The target was a DUF2867 domain-containing protein from Pseudomonadota.

Target sequence: MSLGQVQAAAVSLPDDSRLRNVFSTTDLVDAFALELPEGASCDAGVLARFVFERLPPWMLKLMRLRDALVGVFGLKTVKRLDDELARGQHPRIAVFKVYEESGREVVFGENDKHLDVRFSVLCGEDRTSRGGRRLVLATAVQCHNRLGRFYLACIAPFHRLIVRSCLASAARRGWPRAQPLESASAA

Starting binder sequence: MISPEEAIRELKKLARETGDPFAYYYFLSAYYRAKRRGMSEPELRRKAERLYRRAVEYYERLARQ

Here is the predicted structure of the unmutated complex.
Amino acid sequence: MSLGQVQAAAVSLPDDSRLRNVFSTTDLVDAFALELPEGASCDAGVLARFVFERLPPWMLKLMRLRDALVGVFGLKTVKRLDDELARGQHPRIAVFKVYEESGREVVFGENDKHLDVRFSVLCGEDRTSRGGRRLVLATAVQCHNRLGRFYLACIAPFHRLIVRSCLASAARRGWPRAQPLESASAA
Amino acid sequence: MISPEEAIRELKKLARETGDPFAYYYFLSAYYRAKRRGMSEPELRRKAERLYRRAVEYYERLARQ
Repeated sequence: MSLGQVQAAAVSLPDDSRLRNVFSTTDLVDAFALELPEGASCDAGVLARFVFERLPPWMLKLMRLRDALVGVFGLKTVKRLDDELARGQHPRIAVFKVYEESGREVVFGENDKHLDVRFSVLCGEDRTSRGGRRLVLATAVQCHNRLGRFYLACIAPFHRLIVRSCLASAARRGWPRAQPLESASAA
Repeated sequence: MISPEEAIRELKKLARETGDPFAYYYFLSAYYRAKRRGMSEPELRRKAERLYRRAVEYYERLARQ
């Protein structure tokens, strides 16, 4: 069994990703892909929750740093997220609001007056010889002002490593397998 | 008849106890997908009940291993 040898590779944002249409302009777009082992779930919602329900401390620090840079974010961190979720009854993936969800792709993230972020987890067939499926985790950011651009500039050098670390951590735990539940839904 | 909120709470507990979150995450994904599409309340409640039963069966099978 090949453990820990699969690393996420930087890829172009897939042409069919809903992430292409979330912002009119983007200040950061990247995507990372890895091959899912045979038998693994390809339900985007399951995969996204598996990766993100154990958010690294760095993700929370980035949100807190963003809040500190704006000066009023302290009032809007956890309480704002909880209030928005309560009012809208929106599903969450970790602290992030789900904006679109299908079996193939889920788009989630956060809006702020200084920048918006969207993540996409997409699962689809890899065109390799084994008929395998791949997971693509993509990120898009649109900044609204100079504070947002400053924040993005501060975190951008480390973003690739952090995203790859999250994917590697998920892979080490073992991707959820497709069980009878998911087999019924694949039809 | 279990409510969707109660089902979520119970499945989260089962996921924690077994260390396997798959059926819990699947319930969340399928339930909220249906809710987002505007499934009627009676249909949504029936779907949640079916999803819950399947998820519990998953965890029961896991426990027998």

All structures and binding outcomes described here were computed, not measured.

The first variant combined Ser29→Leu/Ala55→Pro in the binder. Ser29, in helix 2, had hydrogen-bonded to the target's Asp43 and Glu101 and rested against Gly45, while Ala55, in helix 3, only grazed the target's Leu181. Predicted affinity was much lower, and no reliable binding pose emerged. Leucine cannot make serine's side-chain hydrogen bonds and proline disrupts helices, so either mutation could have been responsible.

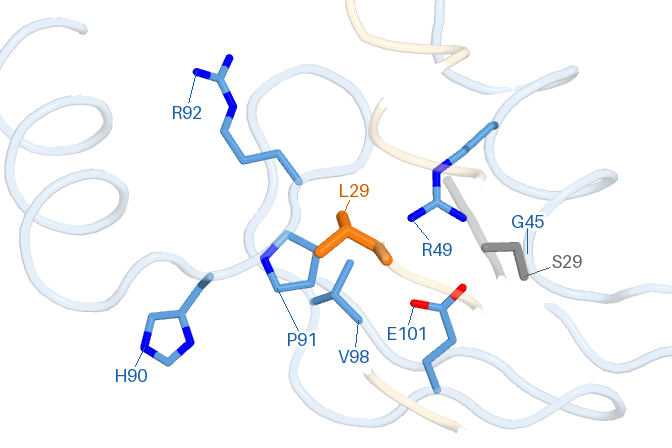
Ser29→Leu overlaid on the earlier pose near target Gly45, Arg49 and Glu101, with the old side chain gray, the new one orange and target residues blue. Here and below, any dashes link polar atoms that lie close in one sampled model; a bond that most other predictions lack is treated as absent in the text.

Ser29→Lys, made alone, put a long, positive side chain beside the same acidic target residues. The result was far lower predicted affinity, with no dependable pose. Although the charges were complementary, lysine probably needed more room than was available where the binder lay against the target's Gly45.

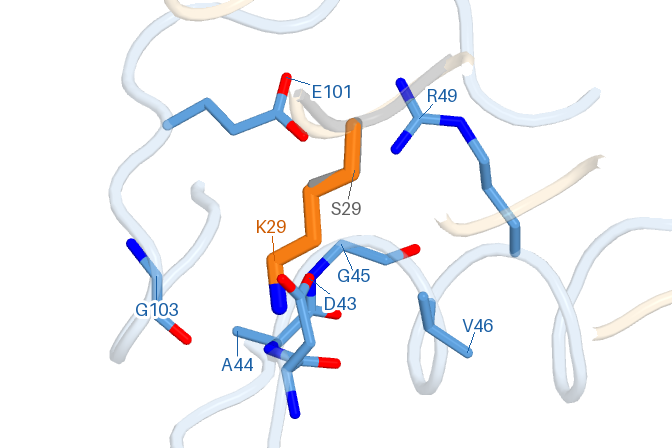
Ser29→Lys overlaid on the earlier pose near target Asp43, Gly45 and Glu101.

Tyr26→Lys replaced a helix 2 ring that packed against the target's Val46, Leu181 and Glu182 and hydrogen-bonded to Ser185 and the Leu181 backbone. This variant had much lower predicted affinity and could not be placed with confidence. A flexible, charged chain was likely a poor substitute for a broad ring between nonpolar side chains.

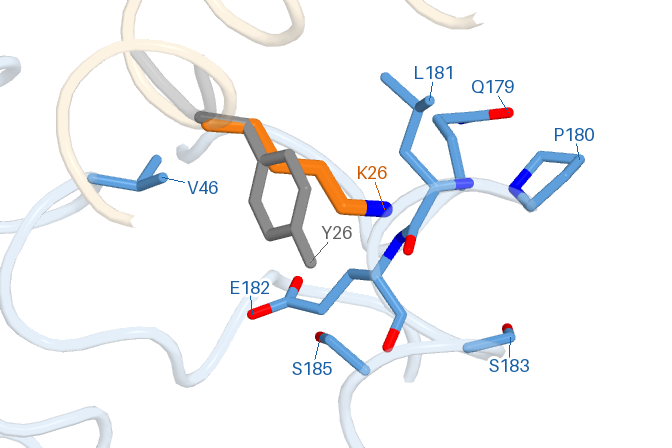
Tyr26→Lys overlaid on the earlier pose near target Val46, Leu181, Glu182 and Ser185.

In helix 3, Arg54→Tyr changed a residue that lay against the target's Leu181. Predicted affinity was lower, and the pose was uncertain. Arginine's flexible stem may have fitted against the leucine in a way that a rigid ring could not.

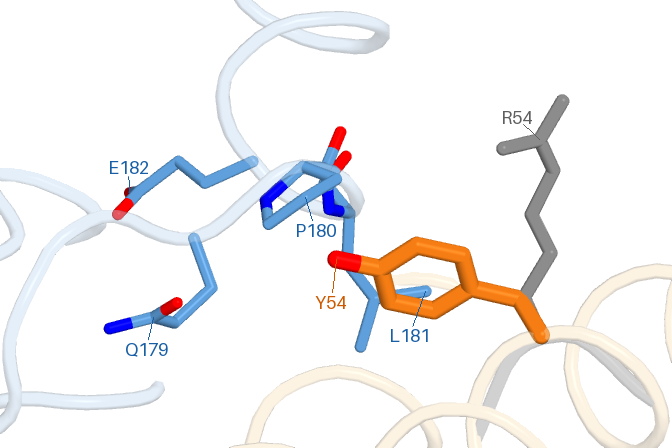
Arg54→Tyr overlaid on the earlier pose near target Gln179 and Leu181.

Glu5→Arg/Ala63→Lys altered helices 1 and 3, at positions with no consistent target contact. Predicted affinity came out much higher, and this variant became the parent sequence. Arg5 just brushed the target's Arg87, and Lys63 still had no steady partner. Elsewhere, the binder's Tyr26 gained packing against Asp43, and Ser29 lost its hydrogen bond to Glu101. These small shifts did not explain the gain, and neither mutation could be credited alone.

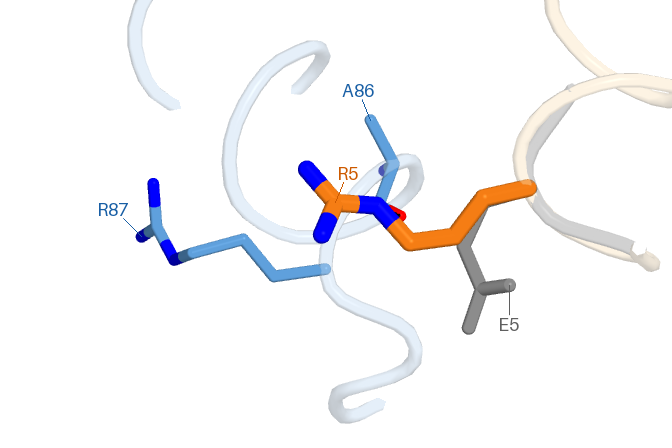
Glu5→Arg near target Ala86 and Arg87, with the old binder overlaid on the new pose.

Leu28→Ala shortened a helix 2 side chain that packed against the target's Arg49. Relative to the new parent sequence, predicted affinity was far lower, and no convincing pose was found. Alanine was presumably too short to cover the nonpolar stem of that arginine.

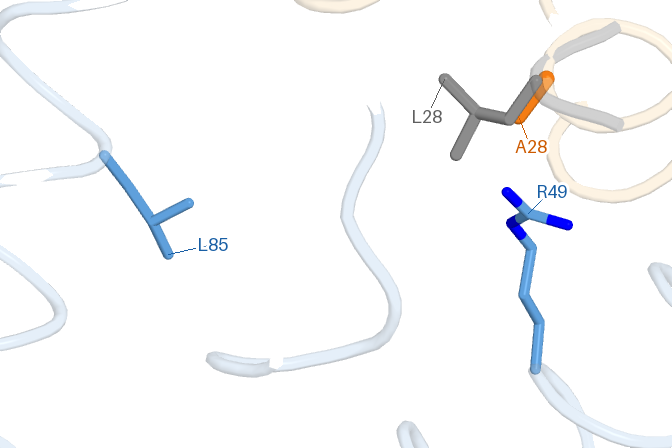
Leu28→Ala beside target Arg49 and Leu85.

Ser29→Glu returned to the serine, which in this parent sequence still bonded to the target's Asp43 and touched Gly45. The mutation gave much lower predicted affinity and an unresolved pose. Glutamate added bulk and a negative charge near Asp43 and Glu101, so crowding and repulsion were both plausible.

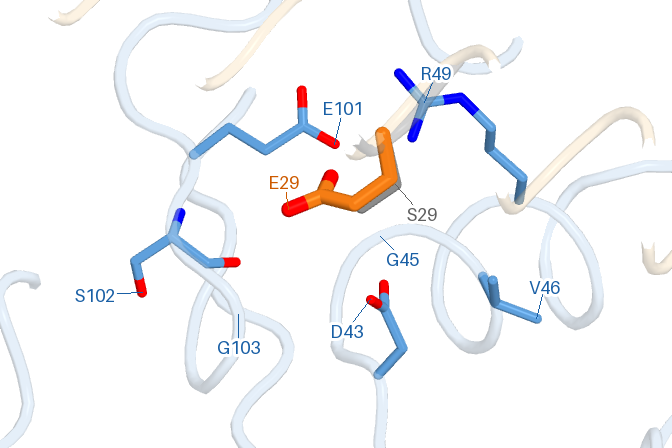
Ser29→Glu overlaid on the parent pose near target Asp43, Gly45 and Glu101.

Lys12→Arg/Ser29→Thr paired two conservative mutations. Lys12, in helix 1, had no stable target contact, whereas Ser29 held its bond to the target's Asp43. Predicted affinity was again far lower, without a trustworthy pose. Threonine retained a hydroxyl, but its extra methyl may have been too much next to Gly45. A contribution from Arg12 could not be excluded.

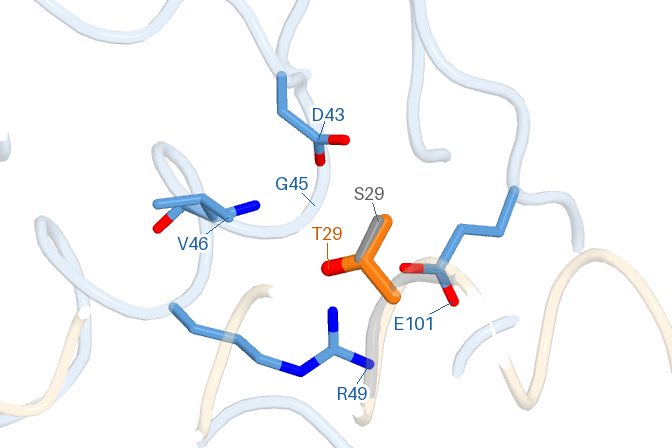
Ser29→Thr overlaid on the parent pose near target Asp43, Gly45 and Val46.

Arg54→Tyr/Arg61→Tyr placed two rings on helix 3, where Arg54 touched the target's Leu181 and Arg61 had no regular partner. Much lower predicted affinity followed, and the binder's placement was unclear. This agreed with the earlier result for Tyr54 alone, although the parent sequence had since changed and the role of Tyr61 was not isolated.

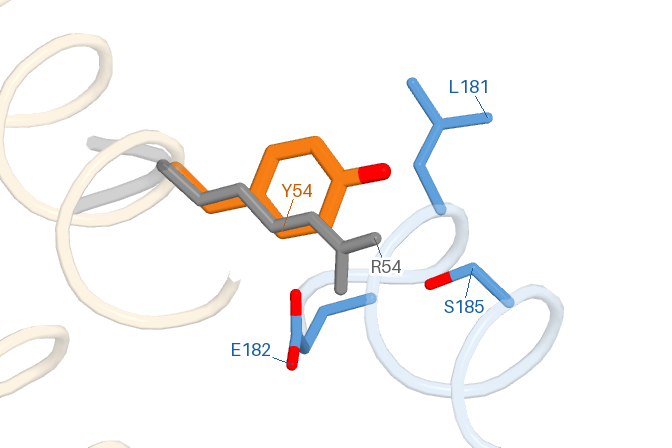
Arg54→Tyr beside target Leu181, Glu182 and Ser185.

Tyr25→Leu/Arg33→Tyr changed two helix 2 residues. Tyr25 had packed against the target's Val46, Arg49, Phe50 and Glu53, also hydrogen-bonding to Glu53. Arg33 had formed a salt bridge with Asp43 and lain along Glu101, Ser102 and Gly103. The pair gave far lower predicted affinity and no credible pose. Losing the ring and its hydroxyl, losing the positive charge beside an acidic patch, or both could have accounted for this.

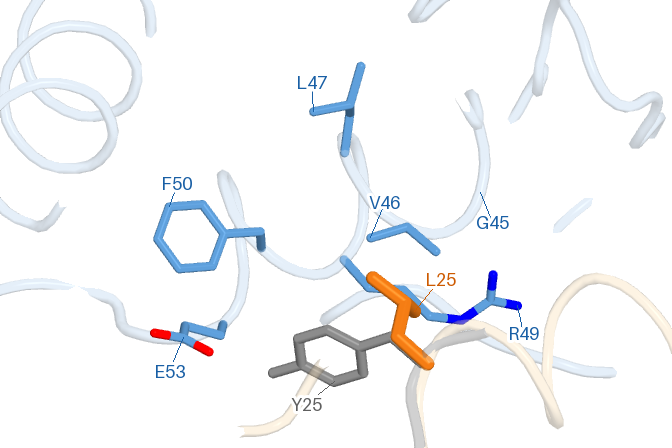
Tyr25→Leu overlaid on the parent pose near target Val46, Arg49, Phe50 and Glu53.

Tyr26→Glu exchanged the ring for an acid at a site now touching the target's Asp43, Val46, Leu181 and Glu182, with a hydrogen bond to the Leu181 backbone. Predicted affinity was much lower, and the complex could not be modelled reliably. As with lysine, the missing ring was the likely cause, perhaps compounded here by repulsion from Asp43 and Glu182.

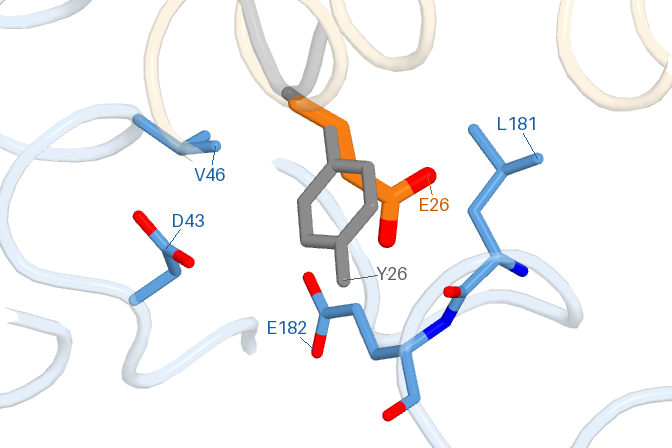
Tyr26→Glu overlaid on the parent pose near target Asp43, Val46, Leu181 and Glu182.

In Lys35→Glu/Tyr58→Met, the helix 2 lysine had no lasting target contact, and the helix 3 tyrosine rested on the target's Gln179. This combination had far lower predicted affinity and no well-defined pose. Methionine may have covered Gln179 less well than a flat ring, but the charge reversal at position 35 could also have mattered.

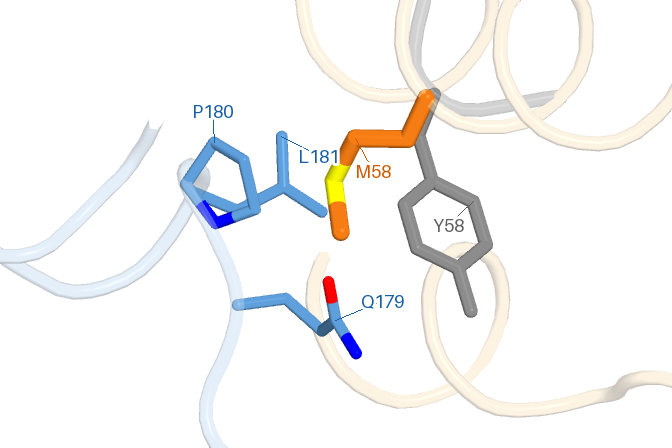
Tyr58→Met overlaid on the parent pose near target Gln179, Pro180 and Leu181.

Leu28→Phe enlarged the side chain lying against the target's Arg49. The variant showed much lower predicted affinity, and its pose remained in doubt. Taken with the alanine result, this suggested that the site needed leucine's size and shape as well as its nonpolar character.

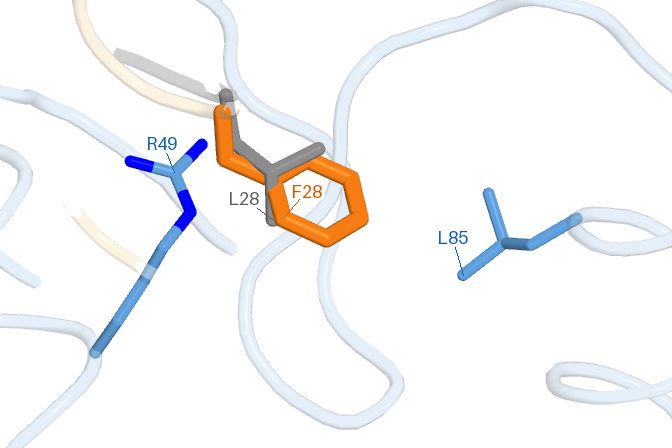
Leu28→Phe beside target Arg49 and Leu85.

Phe22→Tyr added a hydroxyl to a helix 2 ring nestled among the target's Val46, Pro176, Gln179, Leu181 and Glu182. Predicted affinity was higher, and the mutation was carried into the parent sequence. Tyr22 kept all of that packing and added hydrogen bonds to Glu182 and the Gln179 backbone. The hydroxyl apparently reached polar partners at the edge of the site without displacing the ring.

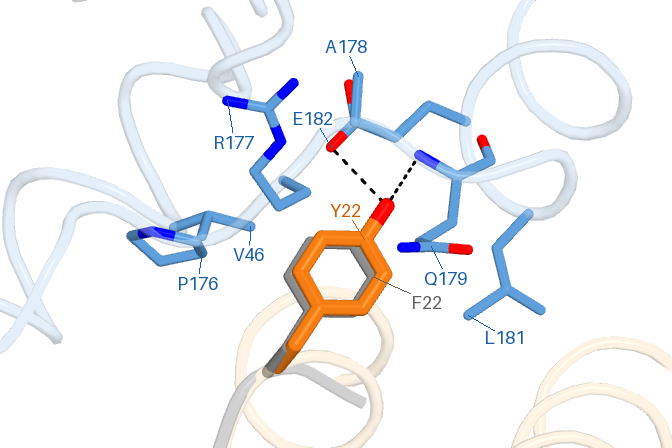
Phe22→Tyr among target Val46, Pro176, Gln179, Leu181 and Glu182.

Tyr26→Gln introduced a neutral, polar side chain. In this parent sequence, the tyrosine packed against the target's Asp43, Val46, Leu181, Glu182 and Ser185 and hydrogen-bonded to Ser185. The change left predicted affinity much lower. Gln26 touched only Val46 and Leu181. The binder's Tyr22 gained a bond to the Arg177 backbone but lost its packing with Leu181 and Glu182, and Tyr25 no longer packed against Glu53. Since positive, negative and neutral replacements had all fared poorly, the ring itself seemed important, possibly also for seating its neighbors.

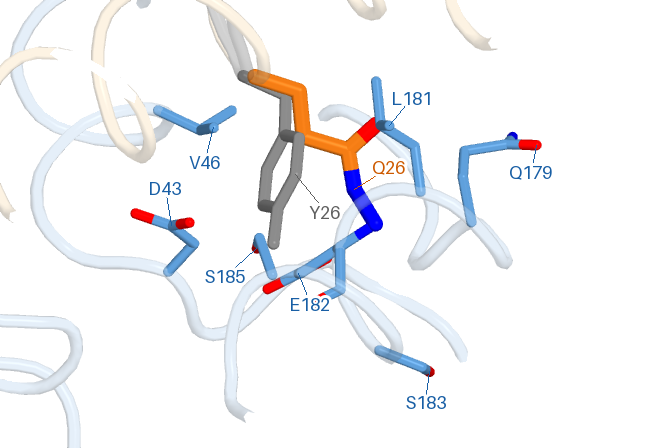
Tyr26→Gln among target Asp43, Val46, Leu181, Glu182 and Ser185.

Arg36→Phe replaced a helix 2 residue that hydrogen-bonded to the backbone of the target's Val98 and Tyr99 and touched Glu100. The variant had higher predicted affinity and became the parent sequence. Phe36 gave up those bonds but packed against Pro91, Val98, Tyr99, Glu100 and Glu101. Broader coverage of this strand and the adjacent proline probably outweighed hydrogen bonds that water could also supply.

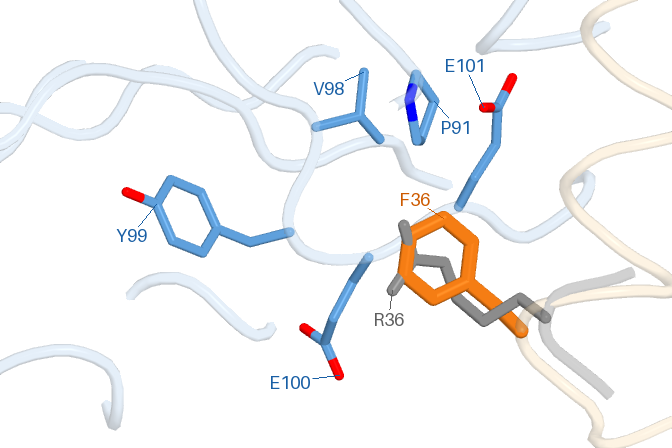
Arg36→Phe against target Pro91 and the strand from Val98 to Glu101.

Ser29→Asp put a short acid in place of the hydroxyl that bonded to the target's Asp43 beside Gly45. Predicted affinity was far lower, with no reliable pose. Aspartate likely repelled Asp43. More generally, every replacement tried here was larger than serine, which pointed to a tight space whatever the charge.

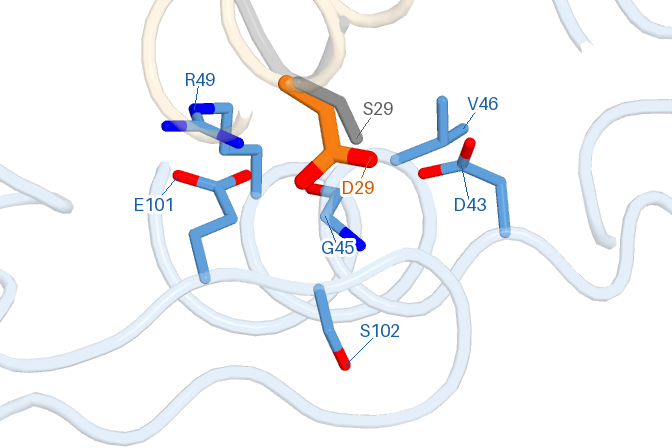
Ser29→Asp overlaid on the parent pose near target Asp43, Gly45 and Glu101.

The best design overall carried Glu5→Arg/Phe22→Tyr/Arg36→Phe/Ala63→Lys. Its predicted affinity was much higher than that of the starting binder, and its interface was modelled with confidence.

Final binder sequence: MISPREAIRELKKLARETGDPYAYYYFLSAYYRAKFRGMSEPELRRKAERLYRRAVEYYERLKRQ

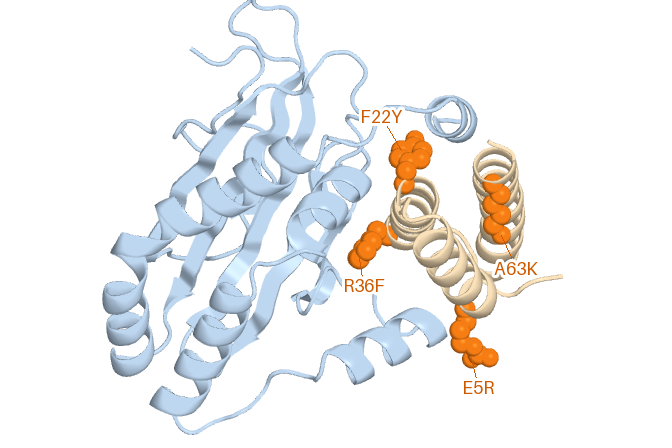
The final complex, with the target pale blue, the binder pale orange and the side chains that differ from the start shown as orange spheres.

The predictions favored an interface carried by binder helix 2, with aromatic side chains around the target's Val46 and Leu181. Tyrosine suited positions 22 and 26, combining ring packing with hydrogen bonds to the target's 179–185 stretch. Position 28 preferred leucine against Arg49, position 29 a small serine next to Asp43 and Gly45, and position 36 phenylalanine over Pro91 and the Val98–Glu101 strand. Tyr25 and the Arg33 salt bridge to Asp43 also appeared worth keeping, though they were only changed together, while Tyr32 on Pro91 went untested.

On the flanks, binder Arg54 and Tyr58 covered the target's Leu181 and Gln179. In the final model, helix 1 also reached the target, with Arg5 on Ala86, Ile8 on Leu85 and Lys12 in a salt bridge with Asp82. Arg5 and Lys63 were favored as a pair, for reasons that stayed unclear. The predictions argued against enlarging Ser29, replacing the ring of Tyr26 with a flexible polar chain, shrinking or enlarging Leu28, and putting tyrosine at position 54.